# Shaping a nanobody against an acyl carrier protein

The starting design is a 126-residue nanobody, and it has no settled position on its target, an acyl carrier protein from Streptomyces. Every structure and every effect on binding described here is computed, not measured.

Target: MGKAYGVVADILVGKFQFTEGELSPGATLEEIDLDSLGRVEFALTLRESTGVPFGDDQITLDTTLGEIADAVEAAWGAGTAVAPR

Starting nanobody: QVQLQESGGGLVQAGGSLRLSCAASGNFFKILRRGWYRQAPGKERELVASITSSGDTKYADSVKGRFTISRDNAKNTVYLQMNSLKPEDTAVYYCAAKFISFVEGGGGVPYLSDYWGQGTQVTVSS

Residues are numbered sequentially along each chain, without an antibody numbering scheme. Mutations are always in the nanobody.

## Mutant 1: L112Y

Is L112Y a predicted upgrade over the starting design? No, it's a downgrade. With either leucine or the larger tyrosine at this CDR3 position, the nanobody has no reliable placement, so contacts cannot explain the drop.

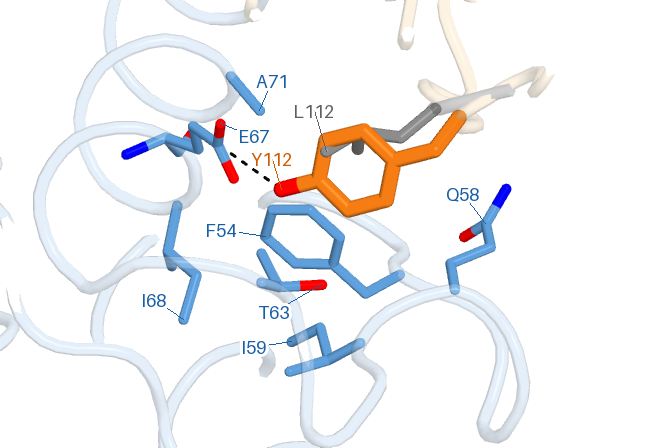
L112Y near target Phe54, Ile59 and Ile68, with the old side chain gray, the new one orange and target residues blue. These views use one predicted model apiece and draw its polar contacts as dashes; a bond that most other predictions lack is treated as absent in the text.

## Mutant 2: R33H and K58T

After R33H and K58T, is the nanobody expected to bind more or less avidly? Less avidly, it seems. The mutations take positive charge from CDR1 and CDR2, which may be unhelpful against an acidic target, but there is still no trustworthy pose to check. The starting design stays.

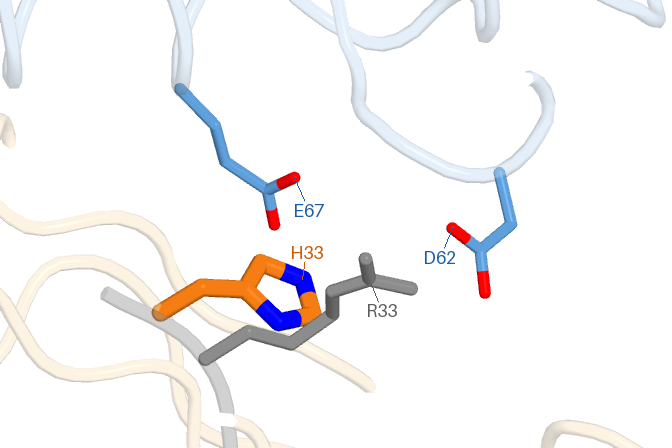
R33H with target Asp62 and Glu67.

## Mutant 3: F29L, P110V and L112I

Would the F29L, P110V and L112I variant be predicted to bind weaker or stronger than the start? Stronger, most likely, and a defined pose appears. In CDR1, Leu29 rests on target Ala78. In CDR3, Ile112 lies against target Phe54 and makes a backbone hydrogen bond to target Gln58.

Nanobody Val110 covers target Val52, Pro53 and Phe54, and pairs its backbone with target Pro53 and Gly55. Unlike proline, valine has a backbone NH to donate, which may help, though no mutation is tested alone. All three carry forward.

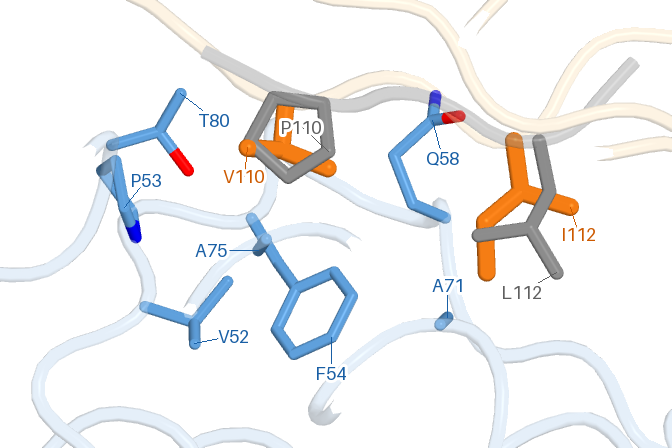
P110V and L112I with target residues including Val52, Pro53, Phe54 and Gln58.

## Mutant 4: I112K

How is predicted binding affected by I112K? Very negatively. Isoleucine packs against target Phe54, but with lysine the defined pose disappears. A charged side chain probably fits poorly on this hydrophobic patch, so Ile112 stays.

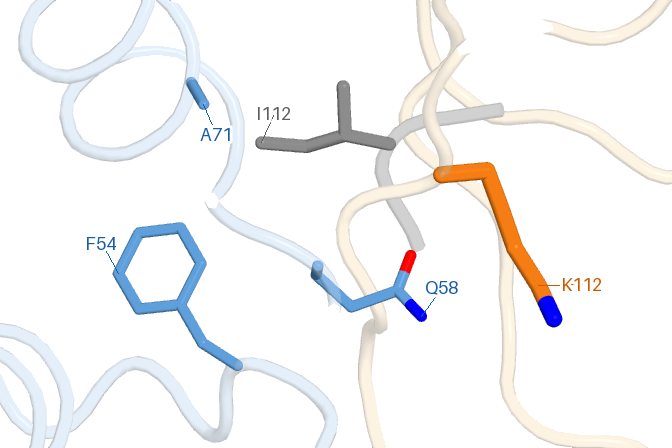
I112K with target Phe54, Gln58 and Ala71.

## Mutant 5: Y111S

Does Y111S improve modelled recognition of the target? Yes, greatly. Tyrosine and serine both touch target Gln58, so the ring seems dispensable, and removing it may let CDR3 settle differently.

Nanobody Lys98 gains a hydrogen bond to target Thr60 and contact with Asp62, while nanobody Leu32 reaches target Ala71. Nanobody Val110 loses target Val52, and Ile112 loses its bond to target Gln58. This becomes the best design so far.

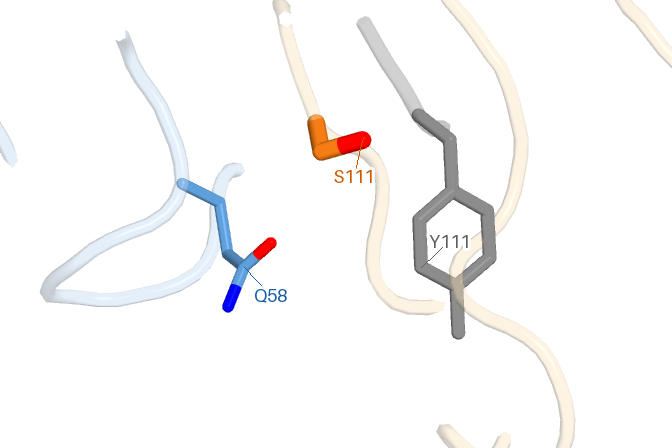
Y111S beside target Gln58.

## Mutant 6: E104G, V109Y and D114N

Are E104G, V109Y and D114N a predicted upgrade over the best design so far? No, they're a large downgrade, and the set is dropped. CDR3 position 104 has no lasting contact either way. Nanobody Val109 grazes the target loop around Phe54, whereas tyrosine leans on its Gly55. Nanobody Asn114 replaces a like-charge encounter with a hydrogen bond to target Asp62.

Meanwhile, nanobody Leu32 loses target Asp70 and Ala71, and nanobody Ile100 loses target Phe54. The blame cannot be assigned from this mutant alone.

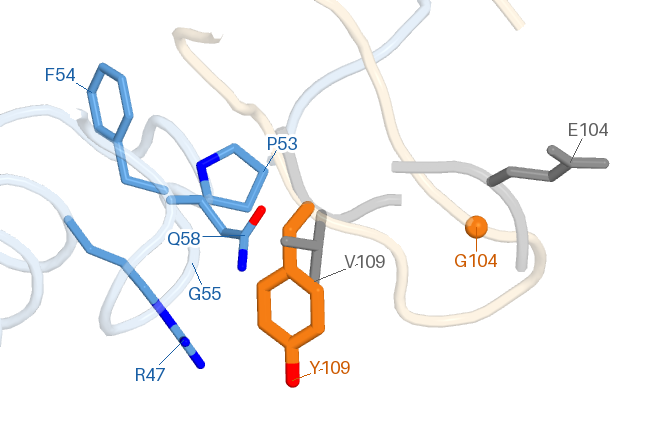
V109Y and E104G with target Arg47, Pro53, Phe54, Gly55 and Gln58.

## Mutant 7: D114N

After D114N alone, is the nanobody expected to bind more or less avidly? Apparently neither. Asparagine again swaps repulsion for a hydrogen bond with target Asp62, and nanobody Lys98 gains one to target Thr63. Nanobody Ile100 loses target Phe54, however, perhaps offsetting the benefit.

Asp114 stays for now. The previous drop probably involves E104G, V109Y or the combination.

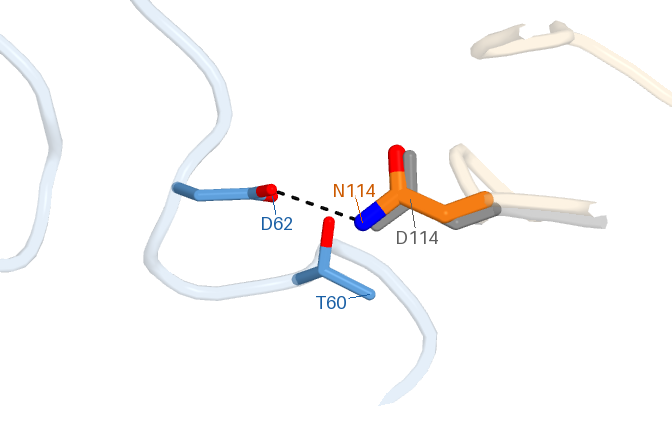
D114N with target Thr60 and Asp62.

## Mutant 8: I100V

Would the I100V variant be predicted to bind weaker or stronger than the best design so far? Stronger, most likely. In CDR3, isoleucine touches target Phe54 and Ala71, while the shorter valine keeps only Ala71.

The trim may let its neighbors sit better. Nanobody Arg33 gains a salt bridge to target Asp62 and nanobody Val110 regains target Val52, although nanobody Leu32 leaves target Asp70 and Ala71. Val100 is kept.

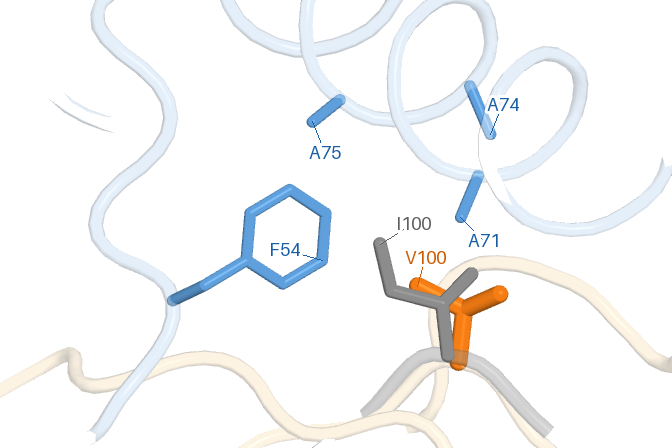
I100V with target Phe54, Ala71, Ala74 and Ala75.

## Mutant 9: D114S

How is predicted binding affected by D114S? Negatively. Serine removes the like charge beside target Asp62 but hardly reaches that residue. Even with a new bond from nanobody Lys98 to target Thr63, neutralizing this position is apparently not enough. The mutation is discarded.

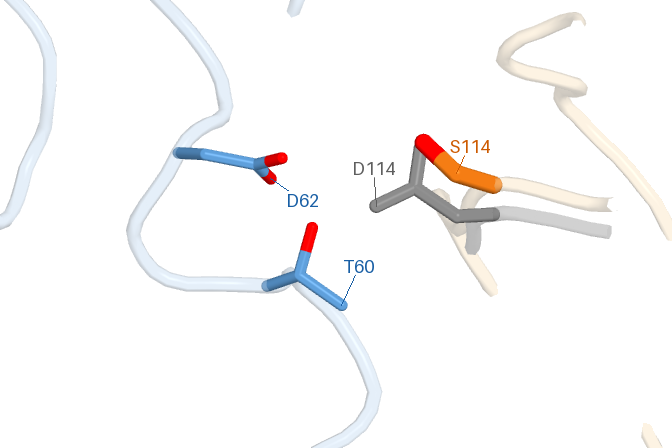
D114S with target Thr60 and Asp62.

## Mutant 10: S54G and D114N

Do S54G and D114N improve modelled recognition? Yes, recognition improves, and both carry forward. Nanobody Asn114 hydrogen-bonds to target Asp62 where aspartate faced a like charge. Nanobody Lys98 gains its bond to target Thr63, while nanobody Arg33 gives up its salt bridge to target Asp62.

Nanobody position 54, in CDR2, makes no stable contact as serine or glycine. Since D114N alone was neutral before I100V, the gain could come from the glycine, from asparagine in its new setting, or from both.

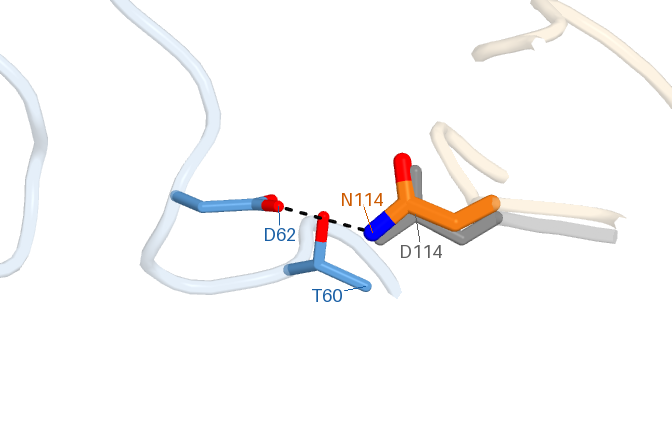
D114N alongside target Thr60 and Asp62.

## Mutant 11: R33P, F102I and G107N

Are R33P, F102I and G107N a predicted upgrade? No, they're a steep downgrade, and none is kept. Nanobody Arg33 bonds to the backbone of target Asp62 and forms a salt bridge with Glu67. Proline can do neither. In CDR3, Ile102 picks up target Thr80 where phenylalanine had no regular partner, and position 107 stays unengaged.

Nanobody Arg34 takes over the bridge to target Glu67, but nanobody Lys98 loses its bond to target Thr60. Losing Arg33 is a plausible cause, though it is not isolated.

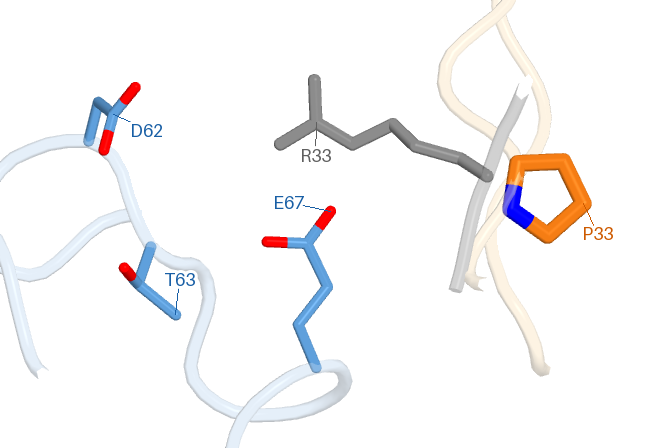
R33P with target Asp62, Thr63 and Glu67.

## Mutant 12: V103Q

After V103Q, is the nanobody expected to bind more or less avidly? Much less avidly, it seems. This CDR3 valine rests against target Gln58, while the longer, polar glutamine finds no steady partner.

Nanobody Lys98 loses its bond to target Thr60 and its packing on Asp62, and nanobody Lys30 and Ser53 meet target Asp70. That suggests the whole binder shifts once this small support is gone. Val103 stays.

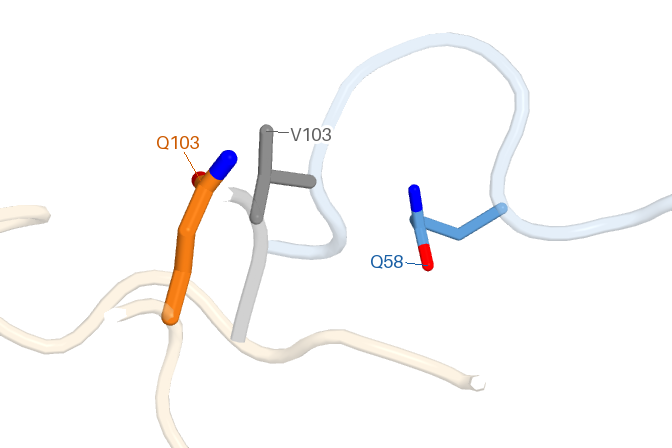
V103Q beside target Gln58.

## Mutant 13: D56S

Would the D56S variant be predicted to bind weaker or stronger? Probably neither; the two are roughly equal. This CDR2 position has no persistent target contact with either side chain, which fits the lack of effect. The best design so far is unchanged.

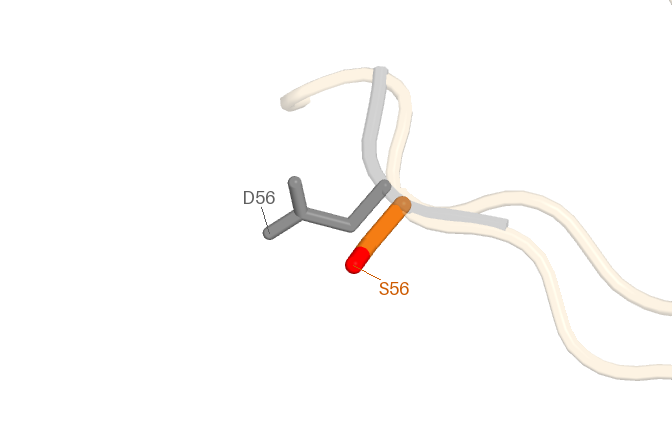
D56S, with no target residue close enough to draw.

## Mutant 14: L32S

How is predicted binding affected by L32S? Very negatively. Leucine in CDR1 packs against target Glu67, whereas serine hydrogen-bonds to target Asp70. Nanobody Lys30 also gains salt bridges to target Asp70 and Glu73.

These gains come with lost hydrogen bonds, from nanobody Arg33 to the target Asp62 backbone and from nanobody Lys98 to target Thr60. The new polar contacts seem to belong to a less favorable seating, so Leu32 stays.

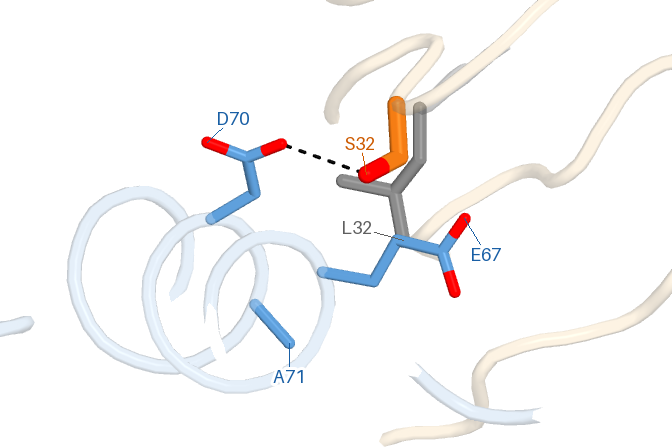
L32S with target Glu67, Asp70 and Ala71.

## Mutant 15: N114H

Does N114H improve modelled recognition? No, recognition worsens sharply. Asparagine hydrogen-bonds to target Asp62, but histidine only brushes it. The bulkier ring probably cannot offer a donor at the same distance and angle. Asn114 is retained.

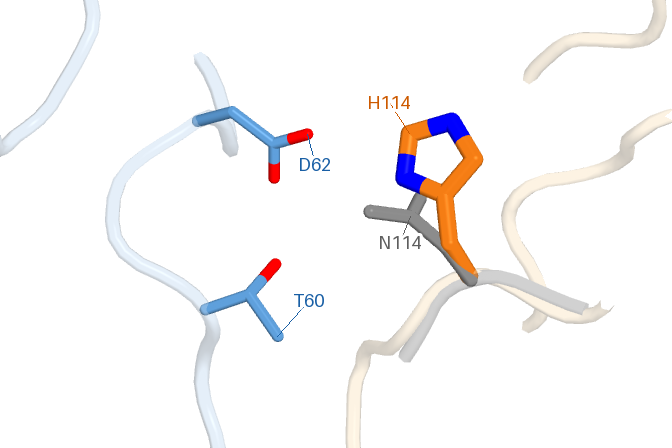
N114H with target Thr60 and Asp62.

## Mutant 16: L32F and G107A

Are L32F and G107A a predicted upgrade? No, they're a downgrade. Nanobody Phe32 keeps leucine's contact with target Glu67 and spreads onto Asp70 and Ala71. Position 107 remains free of stable contacts, and nanobody Ile112 gains a backbone hydrogen bond to target Thr60.

These added contacts don't explain the decline. The ring may be too bulky, or CDR3 may need glycine's flexibility. Neither mutation is kept.

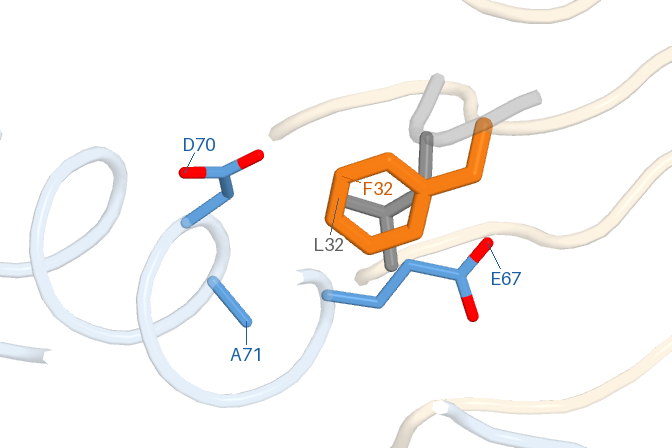
L32F with target Glu67, Asp70 and Ala71.

## What this target wants

The best design overall is mutant 10, which carries F29L, S54G, I100V, P110V, Y111S, L112I and D114N. It has a confidently modelled interface and is predicted to bind far better than the start.

Final nanobody: QVQLQESGGGLVQAGGSLRLSCAASGNFLKILRRGWYRQAPGKERELVASITSGGDTKYADSVKGRFTISRDNAKNTVYLQMNSLKPEDTAVYYCAAKFVSFVEGGGGVVSISNYWGQGTQVTVSS

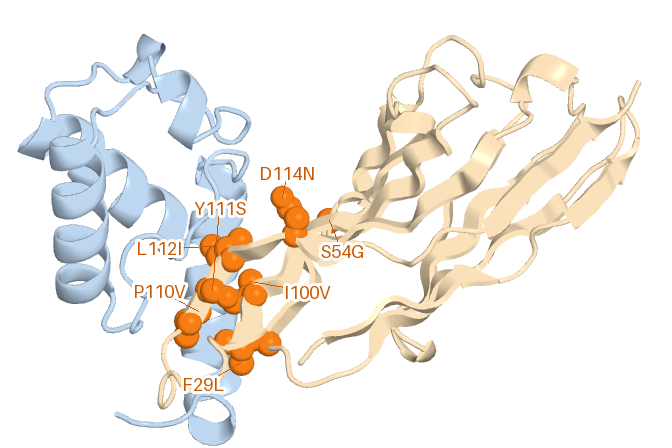
The final complex, with the target pale blue, the nanobody pale orange and side chains that differ from the start as orange spheres.

The predictions favor compact hydrophobic side chains in CDR3, laid along the target's loop and the adjoining helix. Nanobody Ile112 is central, packing against target Phe54, Ile59, Thr63, Ile68 and Ala71. Nanobody Val110 covers target Val52 to Phe54, and both residues pair their backbones with the loop. Valine suits nanobody position 100 against target Ala71, while Val103 and a small Ser111 suit target Gln58.

Around the target's acidic Asp62 and Glu67, the predictions favor positive charges and well-placed hydrogen bond donors. Nanobody Lys98 forms a salt bridge to target Asp62 and bonds to Thr60 and Thr63. Nanobody Arg33 bridges to target Glu67, and Asn114 bonds to target Asp62. In CDR1, Leu29, Lys30 and Leu32 rest on the target helix at Ala75, Ala74 and Glu67, respectively.

The nanobody substitutions to avoid, by these predictions, are lysine or tyrosine at 112, a return to tyrosine at 111, glutamine at 103, serine at 32, and serine or histidine at 114. Replacing Arg33 also looks risky, though it was only tried alongside other mutations. Added contacts are a poor guide, especially when they come at the cost of Lys98's hold on the target loop.